# Nanobody replacements against a Sphingomonas LprI-like protein

The target is the lysozyme inhibitor LprI-like N-terminal domain-containing protein from an unclassified Sphingomonas.

Target sequence: MIGVVAIVLAQVGGMPPNTCANPLDQSTMTRCAYEDYDKADAQLNAQWRRTLARRRDLDKANPMDGAPTYMAALTAAQRAWIAYRDAQCAVEGQEMRGGSGEPMIAGQCLARLTRERTAYLKRVEHE

Starting nanobody, numbered sequentially along the chain: QVQLVESGGGLVQPGRSLRLSCAASGYDLSIRAVAWYRQAPGKQRELVASITVMGKTEYADSVKGRFTISRDNGKNTVYLQMNSLKPEDTAVYYCNVMADVYWGQGTQVTVSS

Folding the sequences together gives this model.
């Protein structure tokens, strides 16, 4: 019981920082979700350039008539995936429609799906 | 259908300013990183400036202090303010989203006396 009271008194003696390691309100949680998505997006963009360069090399080694190039096929898949991600994250955000958590959930979904796509593109690079 | 349309290029004298716009349709720029690239004749396309979803910016060393990238999510548009223009800034300027996935058509900037 004394340990619980001491913890409460220590917290009353100063306001803890409102950070992404310890968010204290919904607007901070939402900001942190989009900061995390920024990181995931940067990782995706870097991986995309590597994977597309590999597909360019395959196209140079394997010129084809009448079929999509390796680059064109991957680009079409990436465009379809972007449309899917945006729509899916709108669906997940709607679970909180009218609540303060809707943009946080959408941002968390964007980061999660973007990292999953990056992992797939890393596998494609090494095939 | 996604379209990125650059505008605001033109012929200007050294030391003058231009503001480029990249407007999107069918695509929400507010949840994407956007970059400006440029390509001079006979040169490789090079990164000029970028802005993340949360508004973090990066610039090529050759344009730092002269160029400013910004976004207006209400207009679904990203801008490049180009001040103190030099002849070596002459290029076609492109906006780009999601690395190499979506590109605009480009807008010509020519800086000469």
């Amino acid at each position: 019981m004394i340990g619980v009271v001491a913890i409460v008194l220590a917290q009353v003696g100063g306001m803890p920082p409102n950070t992404c390691a310890n968010p204290l309100d919904q607007s901070t949680m939402t900001r942190c979700a989009y900061e995390d998505y920024d990181k995931a997006d940067a990782q995706l963009n870097a991986q995309w350039r590597r994977t597309l360069a590999r597909r360019r090399d395959l196209d140079k080694a394997n010129p084809m008539d009448g079929a999509p190039t390796y680059m064109a096929a991957l680009t079409a898949a990436q465009r379809a995936w972007i449309a899917y991600r945006d729509a899916q994250c709108a669906v997940e955000g709607q679970e909180m429609r009218g609540g303060s958590g809707e943009p946080m959930i959408a941002g968390q979904c964007l980061a999660r799906l973007t990292r999953e796509r990056t992992a797939y593109l890393k596998r494609v690079e090494h095939e | 259908q996604v379209q990125l349309v650059e505008s605001g290029g033109g012929l200007v004298q050294p030391g003058r300013s231009l503001r480029l716009s990249c407007a999107a349709s069918g695509y929400d720029l507010s949840i994407r990183a956007v970059a400006w690239y440029r390509q001079a004749p006979g040169k490789q396309r090079e990164l000029v400036a970028s802005i993340t979803v949360m508004g973090k910016t990066e610039y090529a060393d050759s344009v730092k202090g002269r160029f400013t990238i910004s976004r207006d999510n209400g207009k679904n548009t990203v801008y490049l303010q180009m001040n103190s223009l030099k002849p070596e800034d002459t290029a076609v300027y492109y906006c780009n989203v999601m690395a190499d996935v979506y590109w605009g058509q480009g807008t010509q900037v020519t800086v000469s006396s």

All structures and binding effects described here are computed, not measured.

## 1. V53W

The replacement V53W in CDR2 is strongly disfavored by the calculation relative to the starting nanobody. Binder Val53 rests against target Tyr37 and forms a backbone hydrogen bond with target Asp38. With tryptophan, no reliable pose emerges, so new contacts cannot be assigned. The indole may be too bulky for this site.

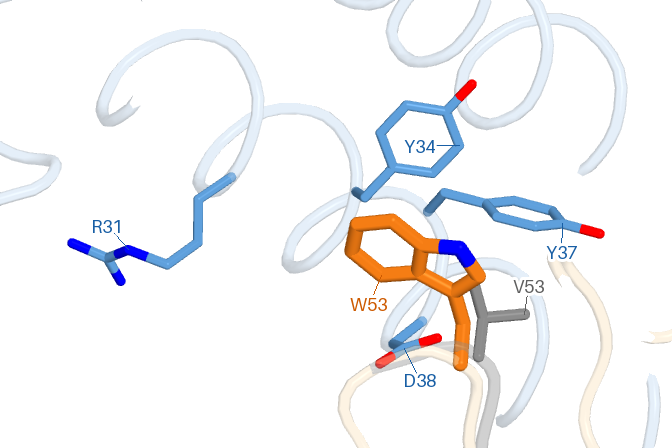
V53W near target Tyr34, Tyr37 and Asp38, with the old side chain gray, the new one orange and target residues blue. In every panel, a dashed line is a polar contact in that particular model; the discussion ignores those that don't recur across predictions.

## 2. Y102W

Y102W in CDR3 leaves predicted binding essentially unchanged. Binder Tyr102 lies against target Arg79, and tryptophan keeps that contact while also reaching target Ile82. Either large aromatic ring appears to serve beside the arginine, and the added reach brings no evident benefit. Tyrosine stays.

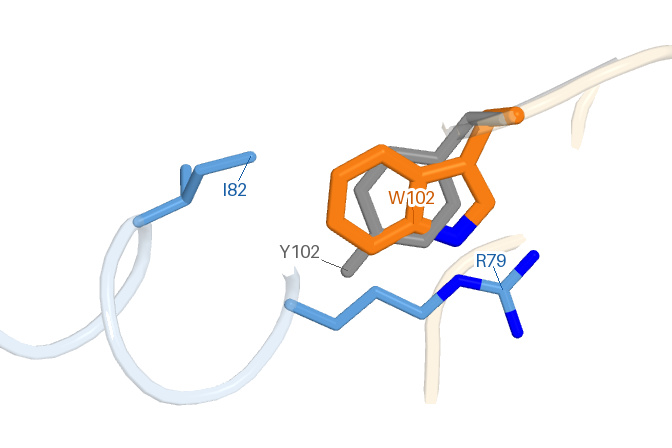
Y102W beside target Arg79 and Ile82.

## 3. A99W

A99W in CDR3 is predicted to be harmful. Binder Ala99 touches target Asn45 and Trp48. Tryptophan adds backbone hydrogen bonds to both and spreads onto target Asp41, Leu44 and Ile82. However, target Arg49 loses its hydrogen bond with binder framework Tyr37 and its salt bridge with binder Asp100. Accommodating the ring may cost more than its contacts return.

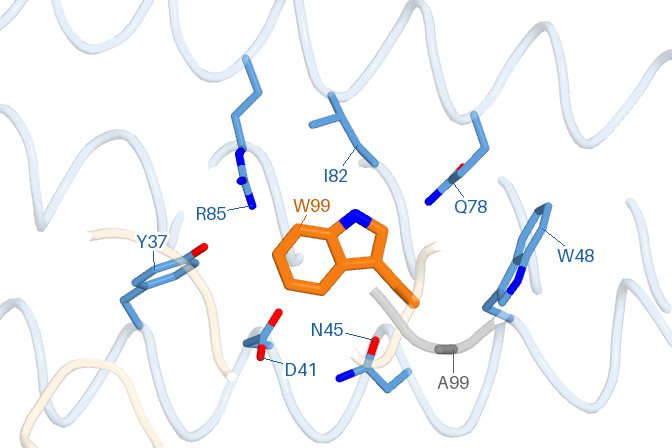
A99W among target Asp41, Asn45, Trp48 and Ile82.

## 4. V101W

With V101W in CDR3, predicted binding is stronger. Binder Val101 contacts target Trp48, Gln78, Arg79 and Ile82. Tryptophan instead lies against target Trp48, Arg49 and Leu52, keeping the backbone hydrogen bond to Arg79. Aromatic, cationic and aliphatic neighbors plausibly suit a broad indole.

The loop also gains backbone hydrogen bonds, from binder Ala99 to target Asn45 and Gln78 and from binder Asp100 to target Arg79, although binder Tyr37 loses its bond to target Arg49. This becomes the best design so far, and V101W is carried forward.

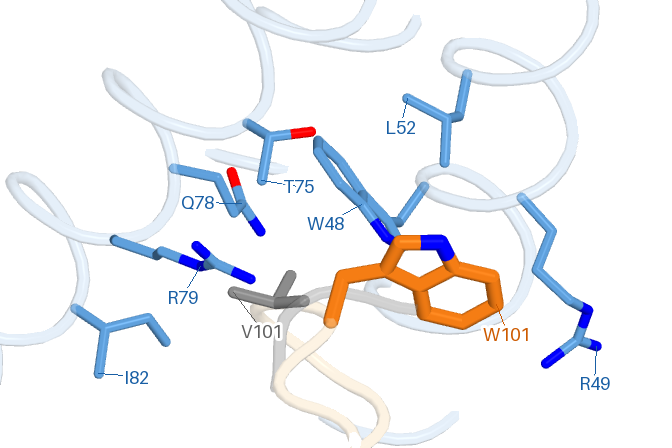
V101W with target Trp48, Arg49, Leu52, Arg79 and Ile82.

## 5. R32K

R32K in CDR1 is predicted to destabilize the complex greatly. Like arginine, lysine forms a salt bridge with target Asp86 while sitting near the positive charge of target Arg85. Farther away, binder Trp101 loses contact with target Arg49. Arginine's flat guanidinium group may matter, but the unchanged local contacts do not explain so large an effect.

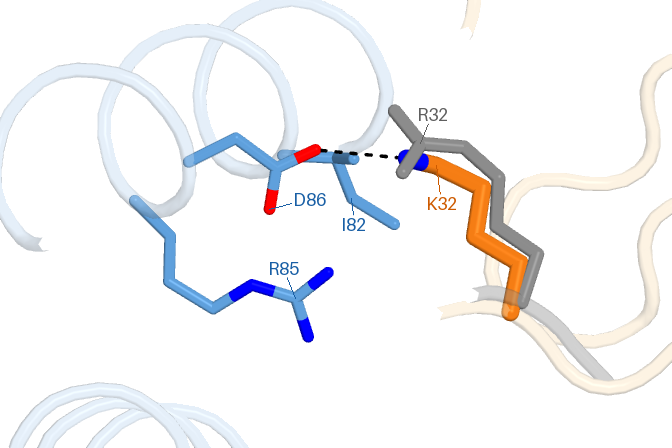
R32K near target Ile82, Arg85 and Asp86.

## 6. Y102H

Y102H in CDR3 gives much weaker predicted binding than the best design so far. Histidine still touches target Arg79, but binder Asp100 trades its backbone hydrogen bond to that arginine for a salt bridge and leaves target Ile82. Binder Trp101 also parts from target Arg49. A smaller, more polar ring may support the loop less well than tyrosine or tryptophan.

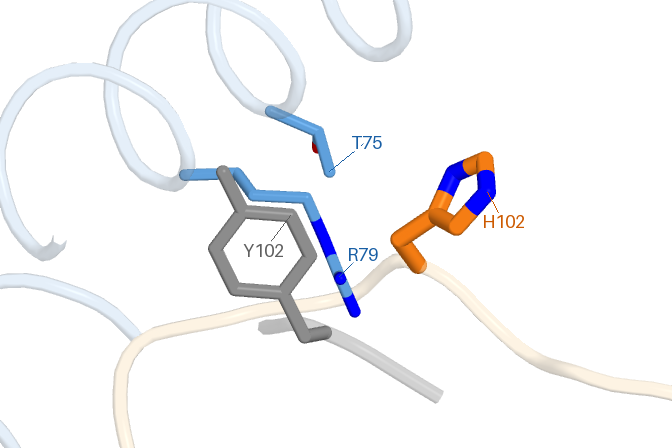
Y102H beside target Thr75 and Arg79, with the old binder laid onto the new pose.

## 7. A99Y

A99Y in CDR3 is heavily disfavored by the calculation. Binder Ala99 now makes backbone hydrogen bonds to target Asn45 and Gln78. Tyrosine exchanges the Gln78 bond for one to target Trp48, hydrogen-bonds to target Arg85 and covers the surface that tryptophan reaches in design 3. Again, extra contacts do not pay, which suggests that the loop fits best with a small residue here.

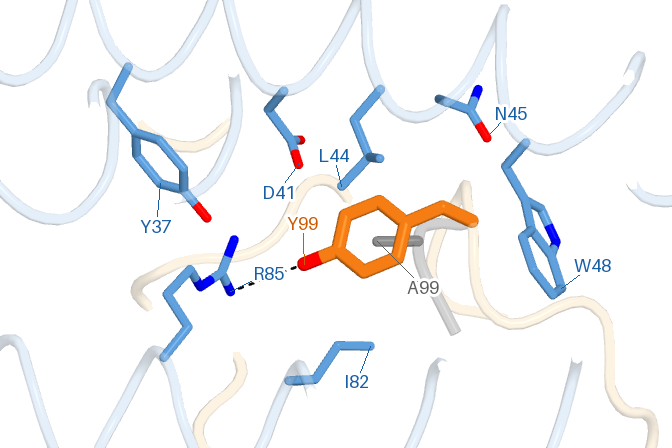
A99Y among target Asp41, Leu44, Asn45, Trp48, Ile82 and Arg85.

## 8. D100E

For D100E in CDR3, predicted binding is weaker. Both acids lie against target Arg79 and Ile82 and form a backbone hydrogen bond with Arg79. Binder Met98 even gains a backbone bond to target Trp48. The contacts offer no clear explanation, though the longer side chain may be costlier to hold still.

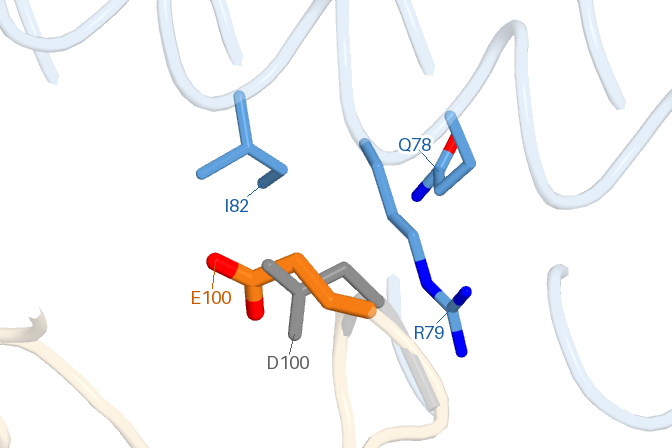
D100E next to target Gln78, Arg79 and Ile82.

## 9. A33K

The CDR1 replacement A33K is predicted to be very harmful. Binder Ala33 only grazes target Asp41 and Asn45, and the lysine design cannot be placed on the target with confidence. Despite the nearby acid, there may be too little room for a long side chain.

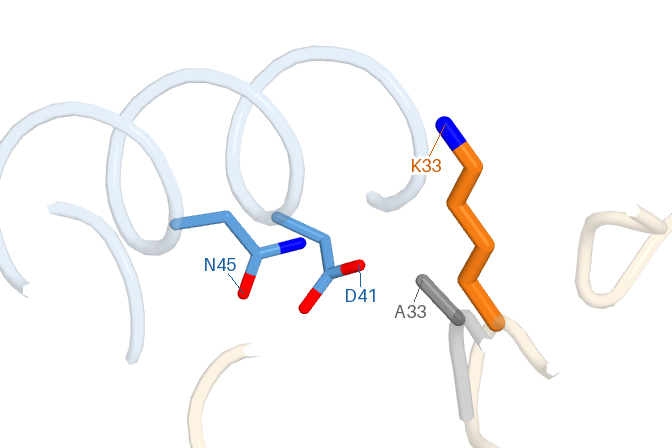
A33K near target Asp41 and Asn45.

## 10. W101L

W101L in CDR3 is predicted to destabilize the complex. Leucine keeps target Trp48 but gives up Arg49 and Leu52 for Thr75, Gln78, Arg79 and Ile82, much like the original valine. Binder Ala99 loses its backbone hydrogen bond to target Gln78. Hydrophobicity alone seems insufficient without the indole's breadth and reach.

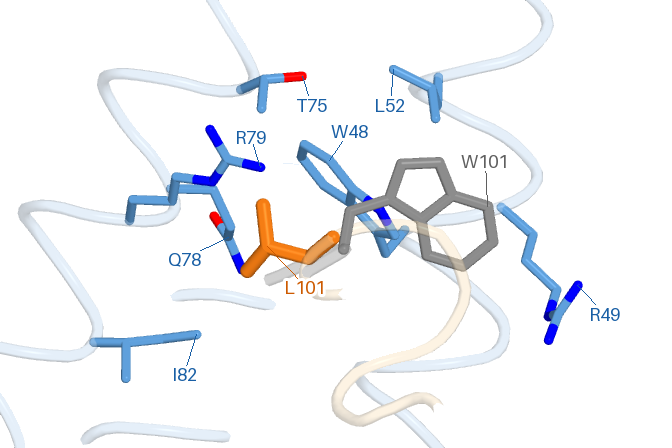
W101L with target Trp48, Arg49, Leu52, Gln78 and Ile82.

## 11. A33L

With A33L in CDR1, predicted binding is far weaker. Leucine, like alanine, makes only glancing contact with target Asp41 and Asn45. Meanwhile, binder Asp100 loses its hold on target Arg79, and binder Trp101 separates from target Arg49. Together with the lysine result, this suggests that bulk here disturbs the fit regardless of charge.

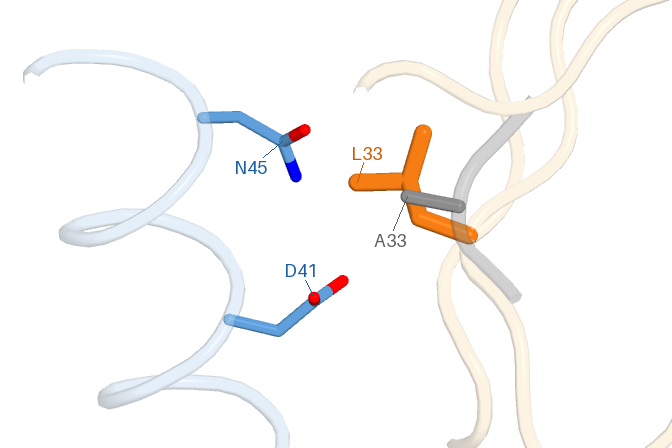
A33L near target Asp41 and Asn45.

## 12. T52R

T52R in CDR2 is favored by the calculation. Binder Thr52 hydrogen-bonds to target Asp38. Arginine forms a salt bridge there instead and extends to target Ala42, while binder Val53 also settles against Asp38. A long, positive side chain plausibly complements this acidic stretch of helix. T52R joins V101W in the best design so far.

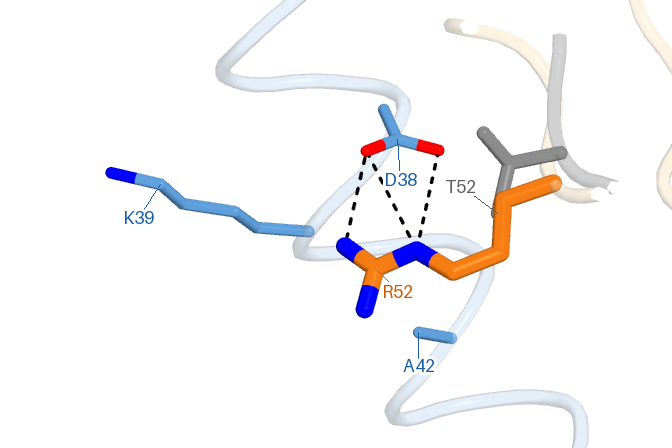
T52R beside target Asp38, Lys39 and Ala42.

## 13. R52K

At the same CDR2 position, R52K is predicted to destabilize the complex severely. Lysine still touches target Asp38 but loses the salt bridge and the contact with target Ala42. Binder Val53 no longer rests against Asp38, and binder Met54 loses its backbone hydrogen bond to it. Arginine's geometry therefore appears to matter beyond its charge.

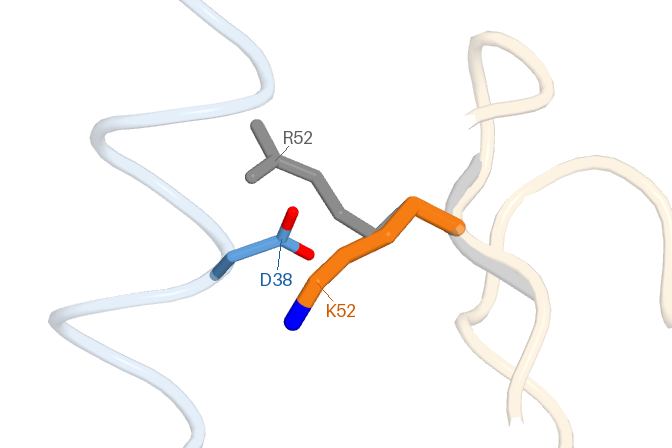
R52K at target Asp38, with the old binder laid onto the new pose.

## 14. Y102N

Y102N in CDR3 makes predicted binding much weaker. Asparagine retains contact with target Arg79, but the histidine pattern returns: binder Asp100 swaps its backbone bond to Arg79 for a salt bridge and leaves target Ile82. Binder Met54 also loses its backbone bond to target Asp38. This supports the inference that a large aromatic residue steadies the loop.

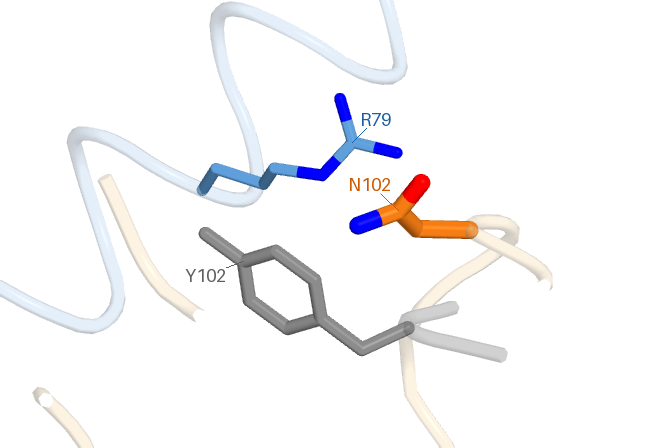
Y102N beside target Arg79.

## 15. W101E

The replacement W101E in CDR3 is predicted to be harmful. Glutamate keeps the backbone bond to target Arg79, hydrogen-bonds to target Trp48, forms a salt bridge with target Arg49 and touches target Leu52 and Thr75. These polar gains may not offset the lost indole surface and the cost of stripping water from a carboxylate.

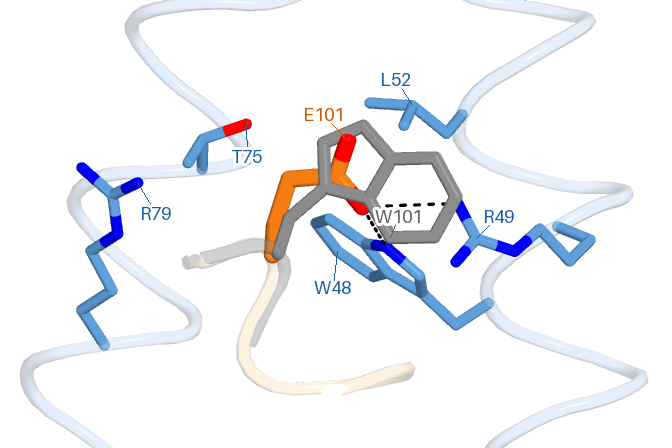
W101E among target Trp48, Arg49, Leu52, Thr75 and Arg79.

## 16. A99S

A99S in CDR3 is disfavored by the calculation. Serine keeps alanine's backbone hydrogen bonds to target Asn45 and Gln78 and adds contact with target Leu44. However, the backbone bonds from binder Met54 to target Asp38 and from binder Asp100 to target Arg79 disappear, and binder Trp101 leaves target Trp48. Even an added hydroxyl seems enough to shift the fit.

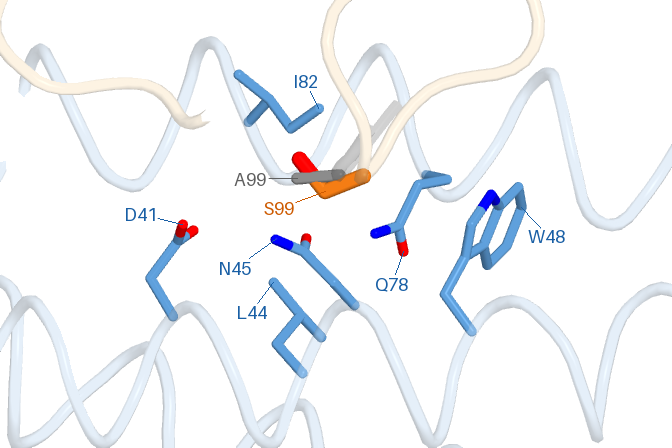
A99S near target Leu44, Asn45, Trp48 and Gln78.

## Final design

The best design overall carries V101W and T52R. Its modelled interface is confident, and its predicted binding is much stronger than that of the starting nanobody.

Final sequence: QVQLVESGGGLVQPGRSLRLSCAASGYDLSIRAVAWYRQAPGKQRELVASIRVMGKTEYADSVKGRFTISRDNGKNTVYLQMNSLKPEDTAVYYCNVMADWYWGQGTQVTVSS

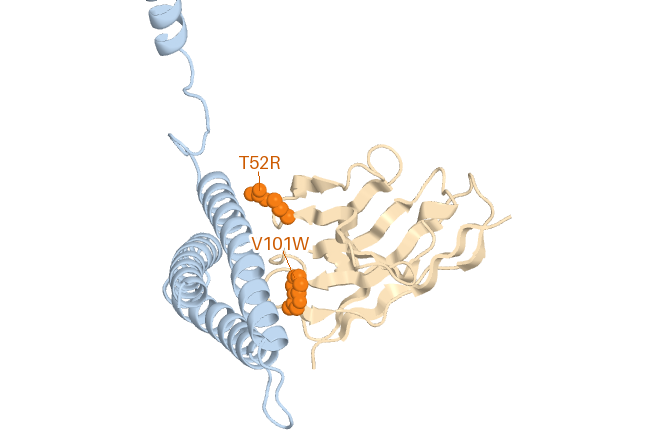
The final complex, with the target pale blue, the binder pale orange and the T52R and V101W side chains as orange spheres.

## What this target wants from a binder

The predictions favor anchoring both CDR2 and CDR3 on the target's helices. In CDR2, binder Arg52 pairs with target Asp38, supported by backbone hydrogen bonds from binder Val53 and Met54. In CDR3, binder Trp101 covers target Trp48, Arg49 and Leu52, while binder residues 99 to 101 make backbone bonds to target Asn45, Gln78 and Arg79.

Around these anchors, the calculation prefers arginine at binder position 32 facing target Asp86, alanine at binder positions 33 and 99, aspartate at 100, and tyrosine or tryptophan at 102 against target Arg79.

It disfavors lysine in place of either binder arginine, larger side chains at 33, 53, 99 or 100, and smaller ones at 101 or 102. Among the replacements tried, neither conserving a charge nor adding contacts is enough to preserve predicted binding.